# A two-helix minibinder against a bacterial PIN domain protein

The starting design is a 68-residue minibinder that lays its first helix along a largely helical face of a bacterial PIN domain-containing protein, with its second helix touching one side of the site.

Target sequence: MITFVDTNVLLDVFLPDPRWGEASKKLLDQAYAQGSLIINEIIYAELAPQFTGRSLLDDTLKVLGIRIVSLDLESAYGAGMKWKEYRKAGGTRNRVLADFLIAAHAKMHADRLLTRDRGFYKKYFSDIEIF

Starting binder: SREALIEQFVKLSKNLAEMILIRAYYKIKRSGGASLEIARGYLSEAEEQIISINASLPEDYKKKIAAL

Predicted structure:
């Protein structure tokens, strides 16, 4: 099983977050029991400010066995079309294209998405398992 | 605060070591116990990964403390 991991779940462990850190670590441990973890360039970019240098970010991802899968044009097109649907259905402009790219990429390259933002992804991306 | 950063460093270091070891454990378990040599290989890899992060993570926190 391949799990795509959202930024906030990783930040909960890396900060670490005093409120969410233990819960997010448990979910990551369960994901290791069931298979492997992936992210993309969007998650990578959102993690980067937490680290003083790129080498520490790269080393941390490497030692955790977190694979980076590159964003592709099929995923990007699907994200754009979902974003159009969201705005047509009256969705607010406080949801950025990055949320849709994460979901579309996870749909194409993973079996599920691990996120704290479960309500949004379950409502708008019913064709991917939300973990 | 300096004490808060030290506490964060200790907790993050513990979290990373535990995740590395948990991942190694499930790699061994999924191998079906193919051999003791394979299991030793996964444990040696985990040890190298822990050593690697322990070489760089303290420097990151020294920089954060210096910026206070």
């Amino acid at each position: 099983m391949i799990t795509f991991v959202d930024t906030n779940v990783l930040l909960d462990v890396f900060l670490p977050d005093p409120r969410w850190g233990e819960a997010s670590k448990k979910l990551l441990d369960q994901a290791y029991a069931q298979g492997s973890l992936i992210i993309n360039e969007i998650i990578y970019a959102e993690l980067a400010p937490q680290f003083t240098g790129r080498s520490l970010l790269d080393d941390t991802l490497k030692v955790l066995g977190i694979r980076i899968v590159s964003l592709d044009l099929e995923s990007a097109y699907g994200a754009g079309m979902k974003w159009k649907e969201y705005r047509k259905a009256g969705g607010t402009r406080n949801r950025v294209l990055a949320d849709f790219l994460i979901a579309a990429h996870a749909k194409m390259h993973a079996d599920r998405l691990l996120t704290r933002d479960r309500g949004f992804y379950k409502k708008y991306f019913s064709d991917i398992e939300i973990f | 605060s300096r004490e808060a950063l030290i506490e964060q460093f200790v907790k993050l270091s513990k979290n990373l070591a535990e995740m590395i070891l948990i991942r190694a454990y499930y790699k061994i378990k999924r191998s079906g116990g193919a051999s003791l040599e394979i299991a030793r290989g996964y444990l040696s890899e985990a040890e190298e990964q822990i050593i690697s992060i322990n070489a760089s993570l303290p420097e990151d926190y020294k920089k954060k403390i210096a910026a206070l």

Binder Leu12, Leu16 and Met19 cover a hydrophobic strip formed by target Phe14, Leu28, Tyr32 and Leu64, bordered by the charged Lys25 and Asp29. On the second helix, binder Asp60 hydrogen-bonds to the target loop at Thr52.

All structures and binding effects here come from a computer model, not from measurement. Each round mutates the running best, and its mutations are kept only if the variant comes out ahead.

## The middle of the first helix

What happens with E18V and R23A? Binder Glu18 forms a salt bridge with target Lys25, while binder Arg23 rests against target Tyr32, Leu64 and Gly65.

The pair is predicted to be very harmful, and the model can no longer place the binder with confidence. Losing a charge pair and a long side chain probably removes too much support, though the two effects cannot be separated.

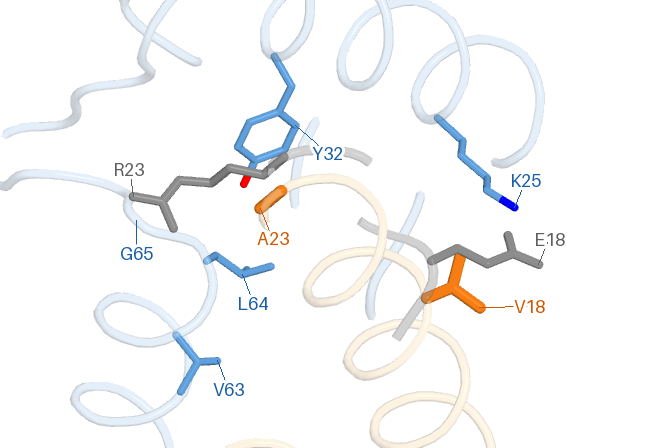
E18V and R23A near target Lys25, Tyr32 and Leu64, with old side chains gray, new ones orange and target residues blue. Here and below, any dashes link polar atoms that lie close in one sampled model; the discussion ignores those that don't recur across predictions.

How does M19L fare, given that binder Met19 lies against target Leu28, Tyr32 and Leu64?

It comes out ahead in the prediction and becomes the running best. Leucine keeps those partners and adds target Val13 and Lys25, while binder Asn15 and Tyr26 gain hydrogen bonds to target Lys25 and Asp29, respectively. The branched side chain may seat the helix better in this particular sequence.

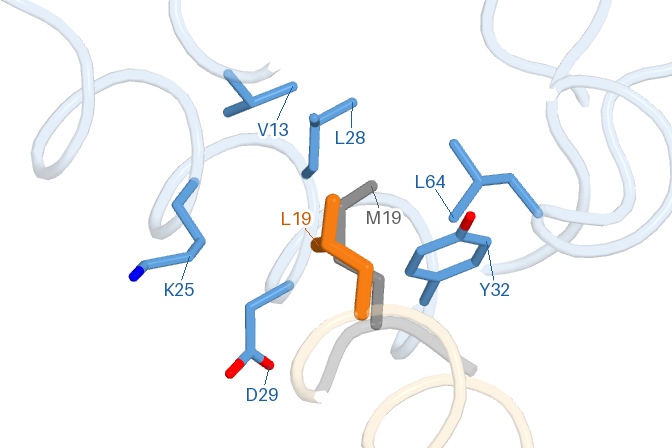
M19L among target Val13, Lys25, Leu28, Tyr32 and Leu64.

Binder Leu16 touches target Phe14, Thr60 and Leu64. What does L16F do?

Predicted affinity is much lower. The ring meets the same target residues, so the contacts do not explain the drop. One possibility is that this space suits leucine better than a larger, rigid ring.

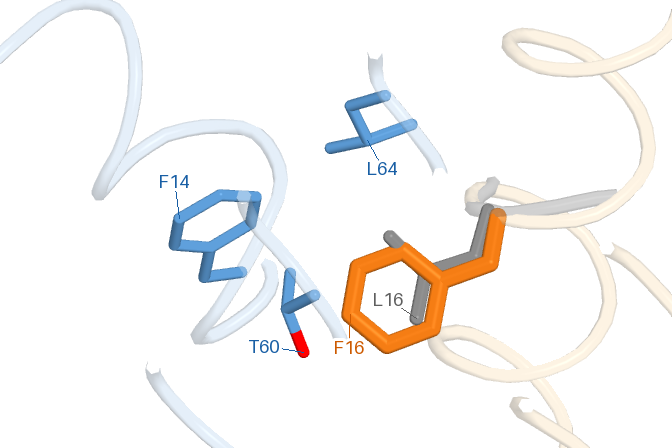
L16F beside target Phe14, Thr60 and Leu64.

## The second helix and the polar border

Binder Lys63 only grazes target Thr52. What follows from reversing its charge with K63E?

The mutation is predicted to be harmful. Glutamate makes fuller contact with target Thr52, which offers no clear reason for the loss.

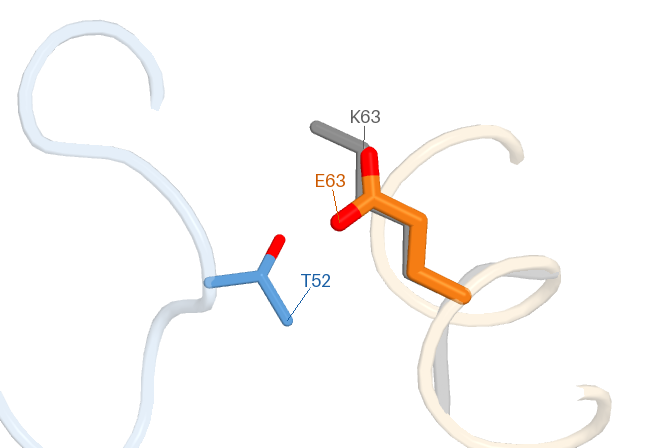
K63E next to target Thr52.

What about E18D, Y26R and Q49Y together? Binder Glu18 pairs with target Lys25, binder Tyr26 hydrogen-bonds to target Asp29 and leans on Tyr32 and Ala33, and binder Gln49 touches target Val63.

The variant falls far behind in the prediction, with no reliable placement. The shorter aspartate might reach the lysine poorly, but any of the mutations could be responsible.

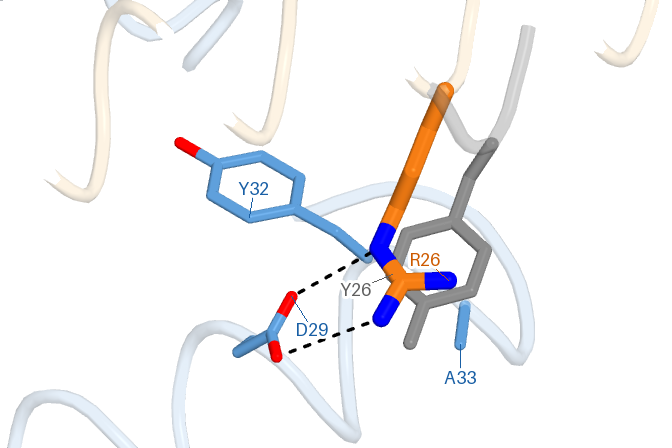
Y26R near target Asp29, Tyr32 and Ala33.

In the running best, binder Ile53 contacts target Asp59 and Thr60, and binder Ser56 brushes target Leu56 and Asp59. How do I53H and S56R fare?

They are predicted to be very harmful, and the binding arrangement becomes uncertain. Arginine could in principle pair with target Asp59, but the larger side chains may crowd this edge.

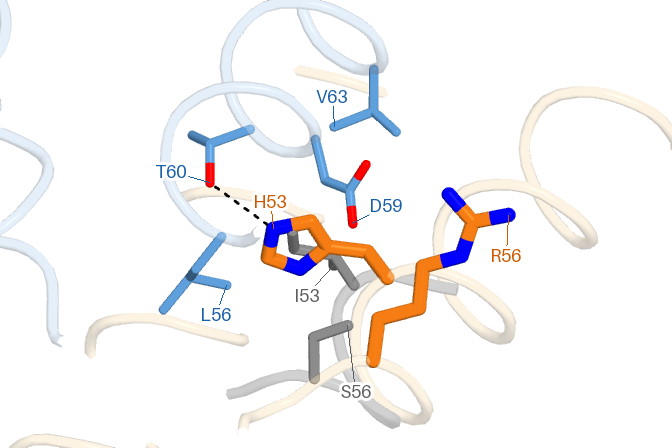
I53H and S56R facing target Leu56, Asp59, Thr60 and Val63.

## Along the first helix

Binder Leu12 touches target Phe14, and binder Asn15 hydrogen-bonds to the target's Lys25 and Val13 backbone. What is the effect of L12M with N15Y?

Predicted affinity is higher, and both mutations join the running best. Met12 reaches target Phe51 as well as Phe14. Tyr15 spreads over target Val13, Pro16, Gly21, Glu22 and Lys25, hydrogen-bonding to Glu22. Binder Lys14 also gains a salt bridge to that glutamate, while binder Ile53 loses its earlier contacts. A flexible hydrophobic chain and a ring with a polar tip plausibly cover this mixed surface better, though neither earns the credit alone.

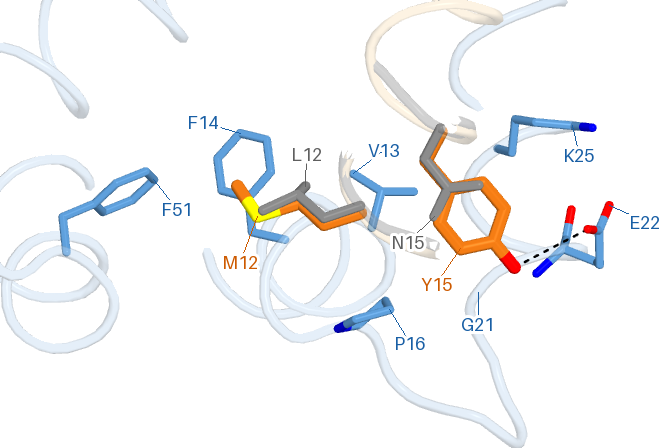
L12M and N15Y with target Val13, Phe14, Pro16, Glu22, Lys25 and Phe51.

What comes of S13A, L19M and Y26E? Binder Ser13 has no lasting target contact, binder Leu19 touches target Val13, Lys25, Leu28 and Leu64, and binder Tyr26 still meets target Asp29, Tyr32 and Ala33.

This combination comes out far behind in the prediction. The model finds no dependable arrangement, so there are no new contacts to show which mutation matters.

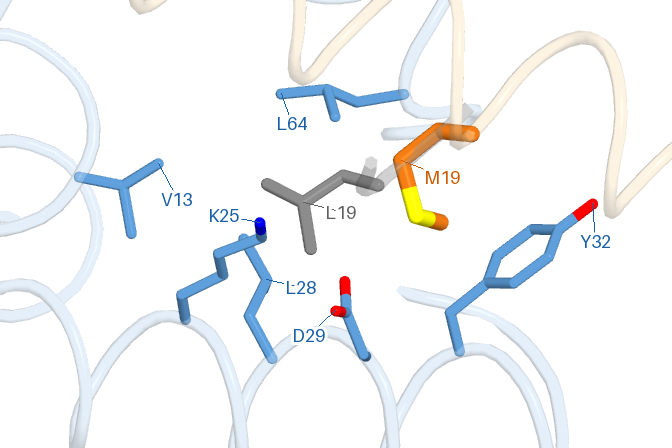
L19M near target Val13, Lys25, Leu28 and Leu64.

And what of Y26E alone, replacing the ring that hydrogen-bonds to target Asp29 and lies on Tyr32 and Ala33?

It is predicted to be harmful, though less so than the triple mutation. Glutamate keeps target Tyr32 and Ala33 but loses Asp29. In this setting, trading a hydrogen bond for a negative charge near that aspartate is a likely cost.

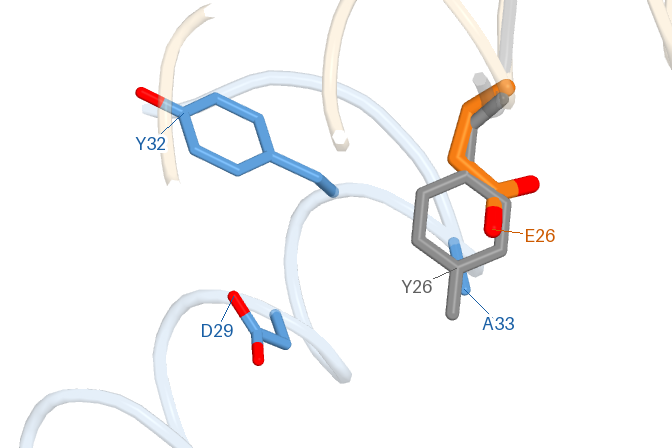
Y26E beside target Asp29, Tyr32 and Ala33.

How do L19M and Y26E fare alongside P58K? Binder Leu19 sits against target Val13, Lys25, Leu28 and Leu64, binder Tyr26 against target Asp29, Tyr32 and Ala33, and binder Pro58 makes no consistent contact.

The set is predicted to be helpful, and all of it carries forward. Met19 lets go of target Val13, Glu26 again lacks target Asp29, and Lys58 stays off the interface. However, binder Arg23 now forms a salt bridge with target Asp29 and hydrogen-bonds to the backbone of Leu64, while binder Arg30 bonds to the backbone of target Gly35.

These arginine contacts may make up for the lost tyrosine. Yet this variant differs from the S13A combination only at binder positions 13 and 58, so direct contacts at the mutated sites do not explain the opposite outcomes.

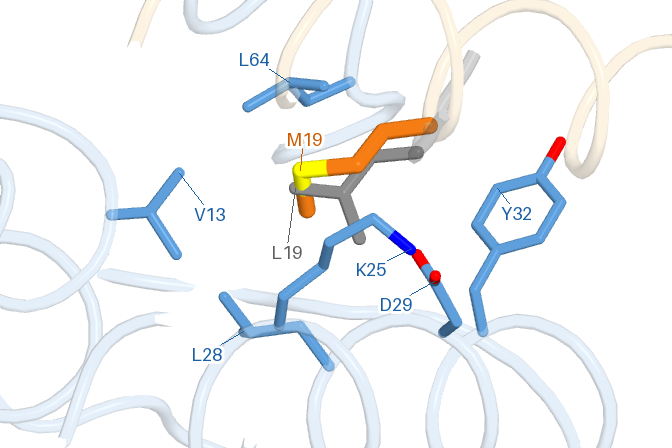
L19M with target Lys25, Leu28, Asp29, Tyr32 and Leu64.

## The loops and rim of the site

What do R23Y, L57T and D60L do? Binder Arg23 engages target Asp29, Tyr32 and Leu64, binder Leu57 skims target Leu56, and binder Asp60 hydrogen-bonds to target Thr52 and touches Leu56.

Predicted affinity is far lower. Tyr23 hydrogen-bonds to the target's Asp29 and Leu28 backbone but cannot form a salt bridge. Thr57 and Leu60 make no stable contact, and binder Lys64 loses target Gln50 and Thr52. Giving up both the charge pair and the hold on this loop probably outweighs the new bonds.

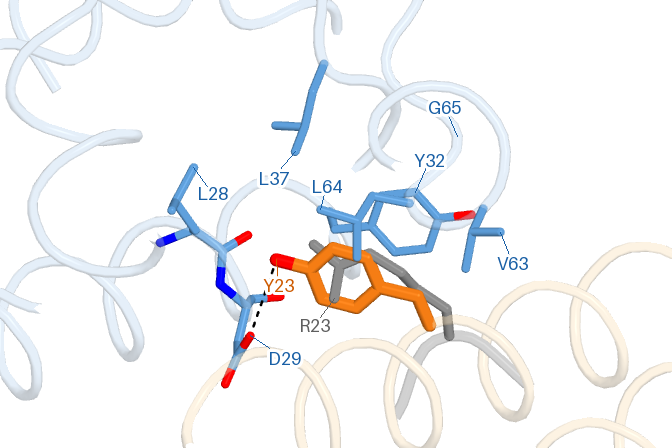
R23Y among target Leu28, Asp29, Tyr32 and Leu64.

Binder Lys11 rests on target Pro16, and binder Glu18 pairs with target Lys25. What happens with K11M and E18K?

The variant comes out behind in the prediction. Met11 still touches target Pro16, while Lys18 pairs with target Asp29 instead. The binder shifts, its Met12 losing target Phe51 and its Tyr15 losing target Pro16. The change of charge partner may draw the helix out of place, although K11M could also contribute.

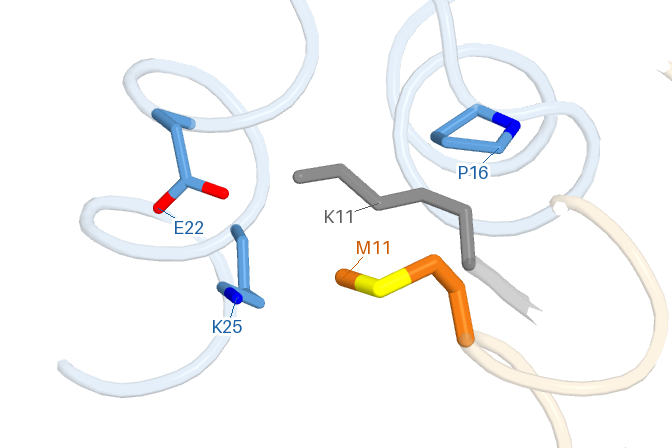
K11M near target Pro16, Glu22 and Lys25.

What if that same binder lysine, lying on target Pro16, is mutated alone in K11E?

This is predicted to be very harmful. Glutamate keeps the proline contact, but binder Met12 again loses target Phe51, and binder Gln8 and Tyr15 leave target Pro16. Repulsion from target Glu22 is a possible cause, which would fit the milder loss in the round with neutral methionine.

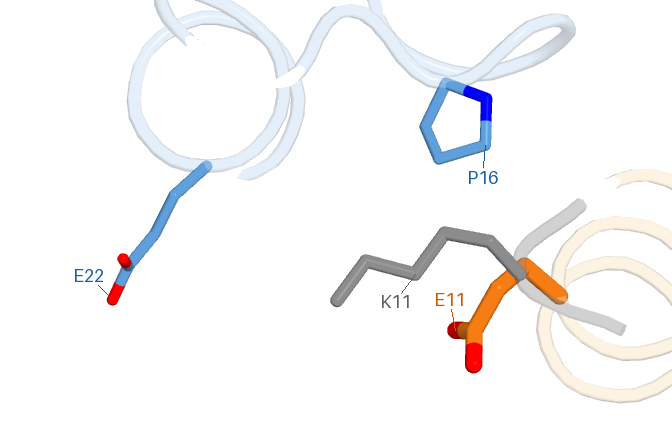
K11E near target Pro16 and Glu22.

Binder Glu26 touches target Tyr32 and Ala33, and binder Gln49 touches target Val63. How do the hydrophobic replacements E26F and Q49I fare?

Predicted affinity is lower. Both keep the same partners, but binder Arg30 loses its bond to target Gly35 and binder Ile53 loses target Leu56. The added hydrophobic surface seems to gain nothing that offsets these disturbances.

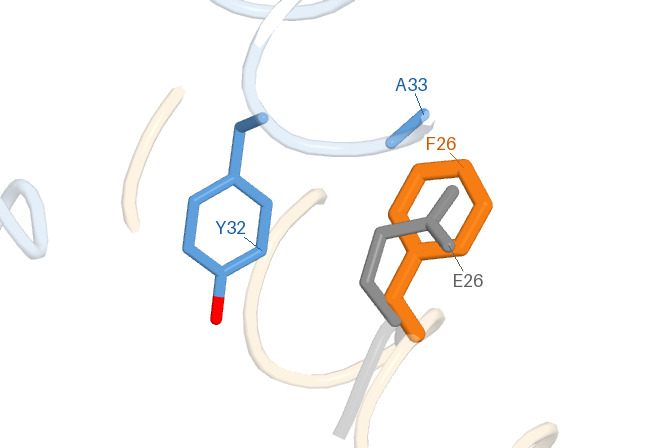
E26F against target Tyr32 and Ala33.

What is the result of Y15E with Y61F? Binder Tyr15 covers target Val13, Pro16, Gly21, Glu22 and Lys25, whereas binder Tyr61 only just reaches target Phe14, Leu15 and Gln50.

The pair lands far behind in the prediction, without a trustworthy placement. Y15E is the likelier cause, since it removes a broadly packed ring and puts an acid near target Glu22, but it is not tested alone.

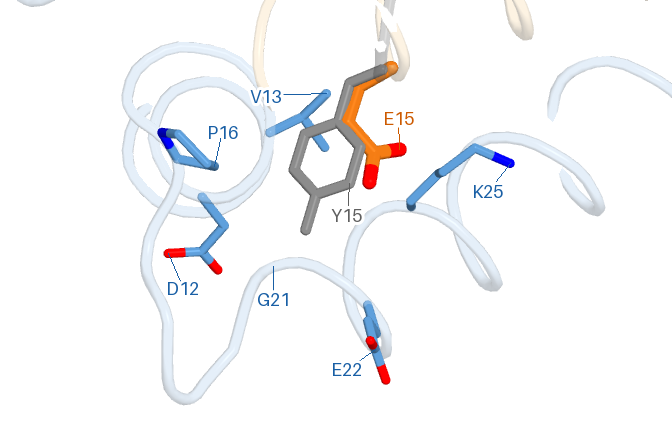
Y15E among target Val13, Pro16, Gly21, Glu22 and Lys25.

Binder Arg23 holds target Asp29, Tyr32 and Leu64, and binder Ile53 now lies on target Leu56 and Asp59. What do R23A and I53F bring?

Together they are predicted to be very harmful. Phe53 adds target Thr60 and Val63, but Ala23 scarcely reaches target Tyr32, and binder Tyr15 slips off target Pro16 and Gly21. Both rounds containing R23A fare badly, suggesting that the arginine matters, though neither isolates it.

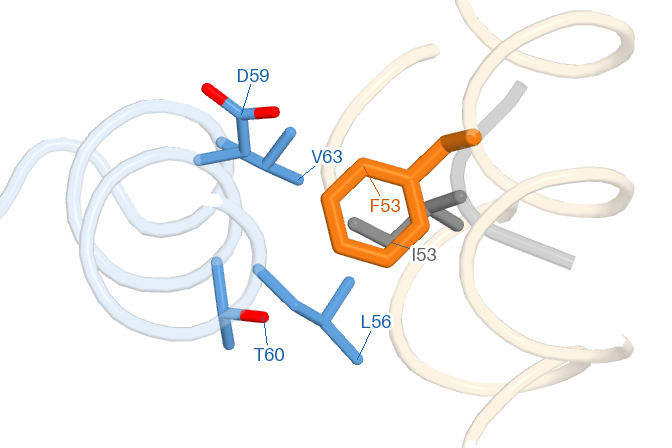
I53F facing target Leu56, Asp59, Thr60 and Val63.

## The whole interface

The overall best design comes from the round combining L19M, Y26E and P58K. It differs from the start by L12M, N15Y, Y26E and P58K, with position 19 back to methionine. Its predicted affinity is far higher than the starting design's, and its interface is modelled with confidence.

Final binder: SREALIEQFVKMSKYLAEMILIRAYEKIKRSGGASLEIARGYLSEAEEQIISINASLKEDYKKKIAAL

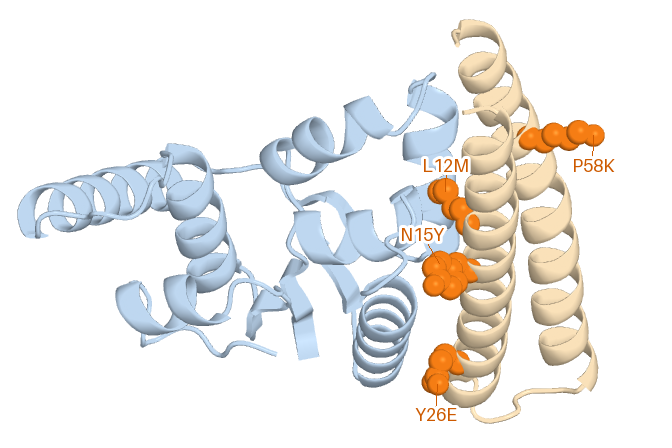
The final complex, with the target pale blue, the binder pale orange and side chains that differ from the start as orange spheres.

The predictions favor a first helix with flexible or medium-sized hydrophobic side chains at its center: methionine at binder position 12, leucine at 16, and methionine or leucine at 19, depending on the surrounding sequence. Tyrosine at 15 suits the target surface between Val13 and Lys25.

Around this center, they favor matched charges and hydrogen bonds. Binder Lys14, Glu18 and Arg23 pair with target Glu22, Lys25 and Asp29, respectively, and binder Lys11 rests on target Pro16. Binder Arg30 bonds to the target backbone, while binder Asp60 and Lys64 hold the loop around target Thr52. Much of this rests on modelled contacts and combined mutations, and binder Glu26 is favored only together with Met19 and Lys58.

The predictions most directly disfavor phenylalanine at binder position 16 and glutamate at 11 or 63. They also go against combinations that replace binder Tyr15, Glu18, Arg23 or Asp60, or put a ring at position 53, even when a new side chain touches more of the target.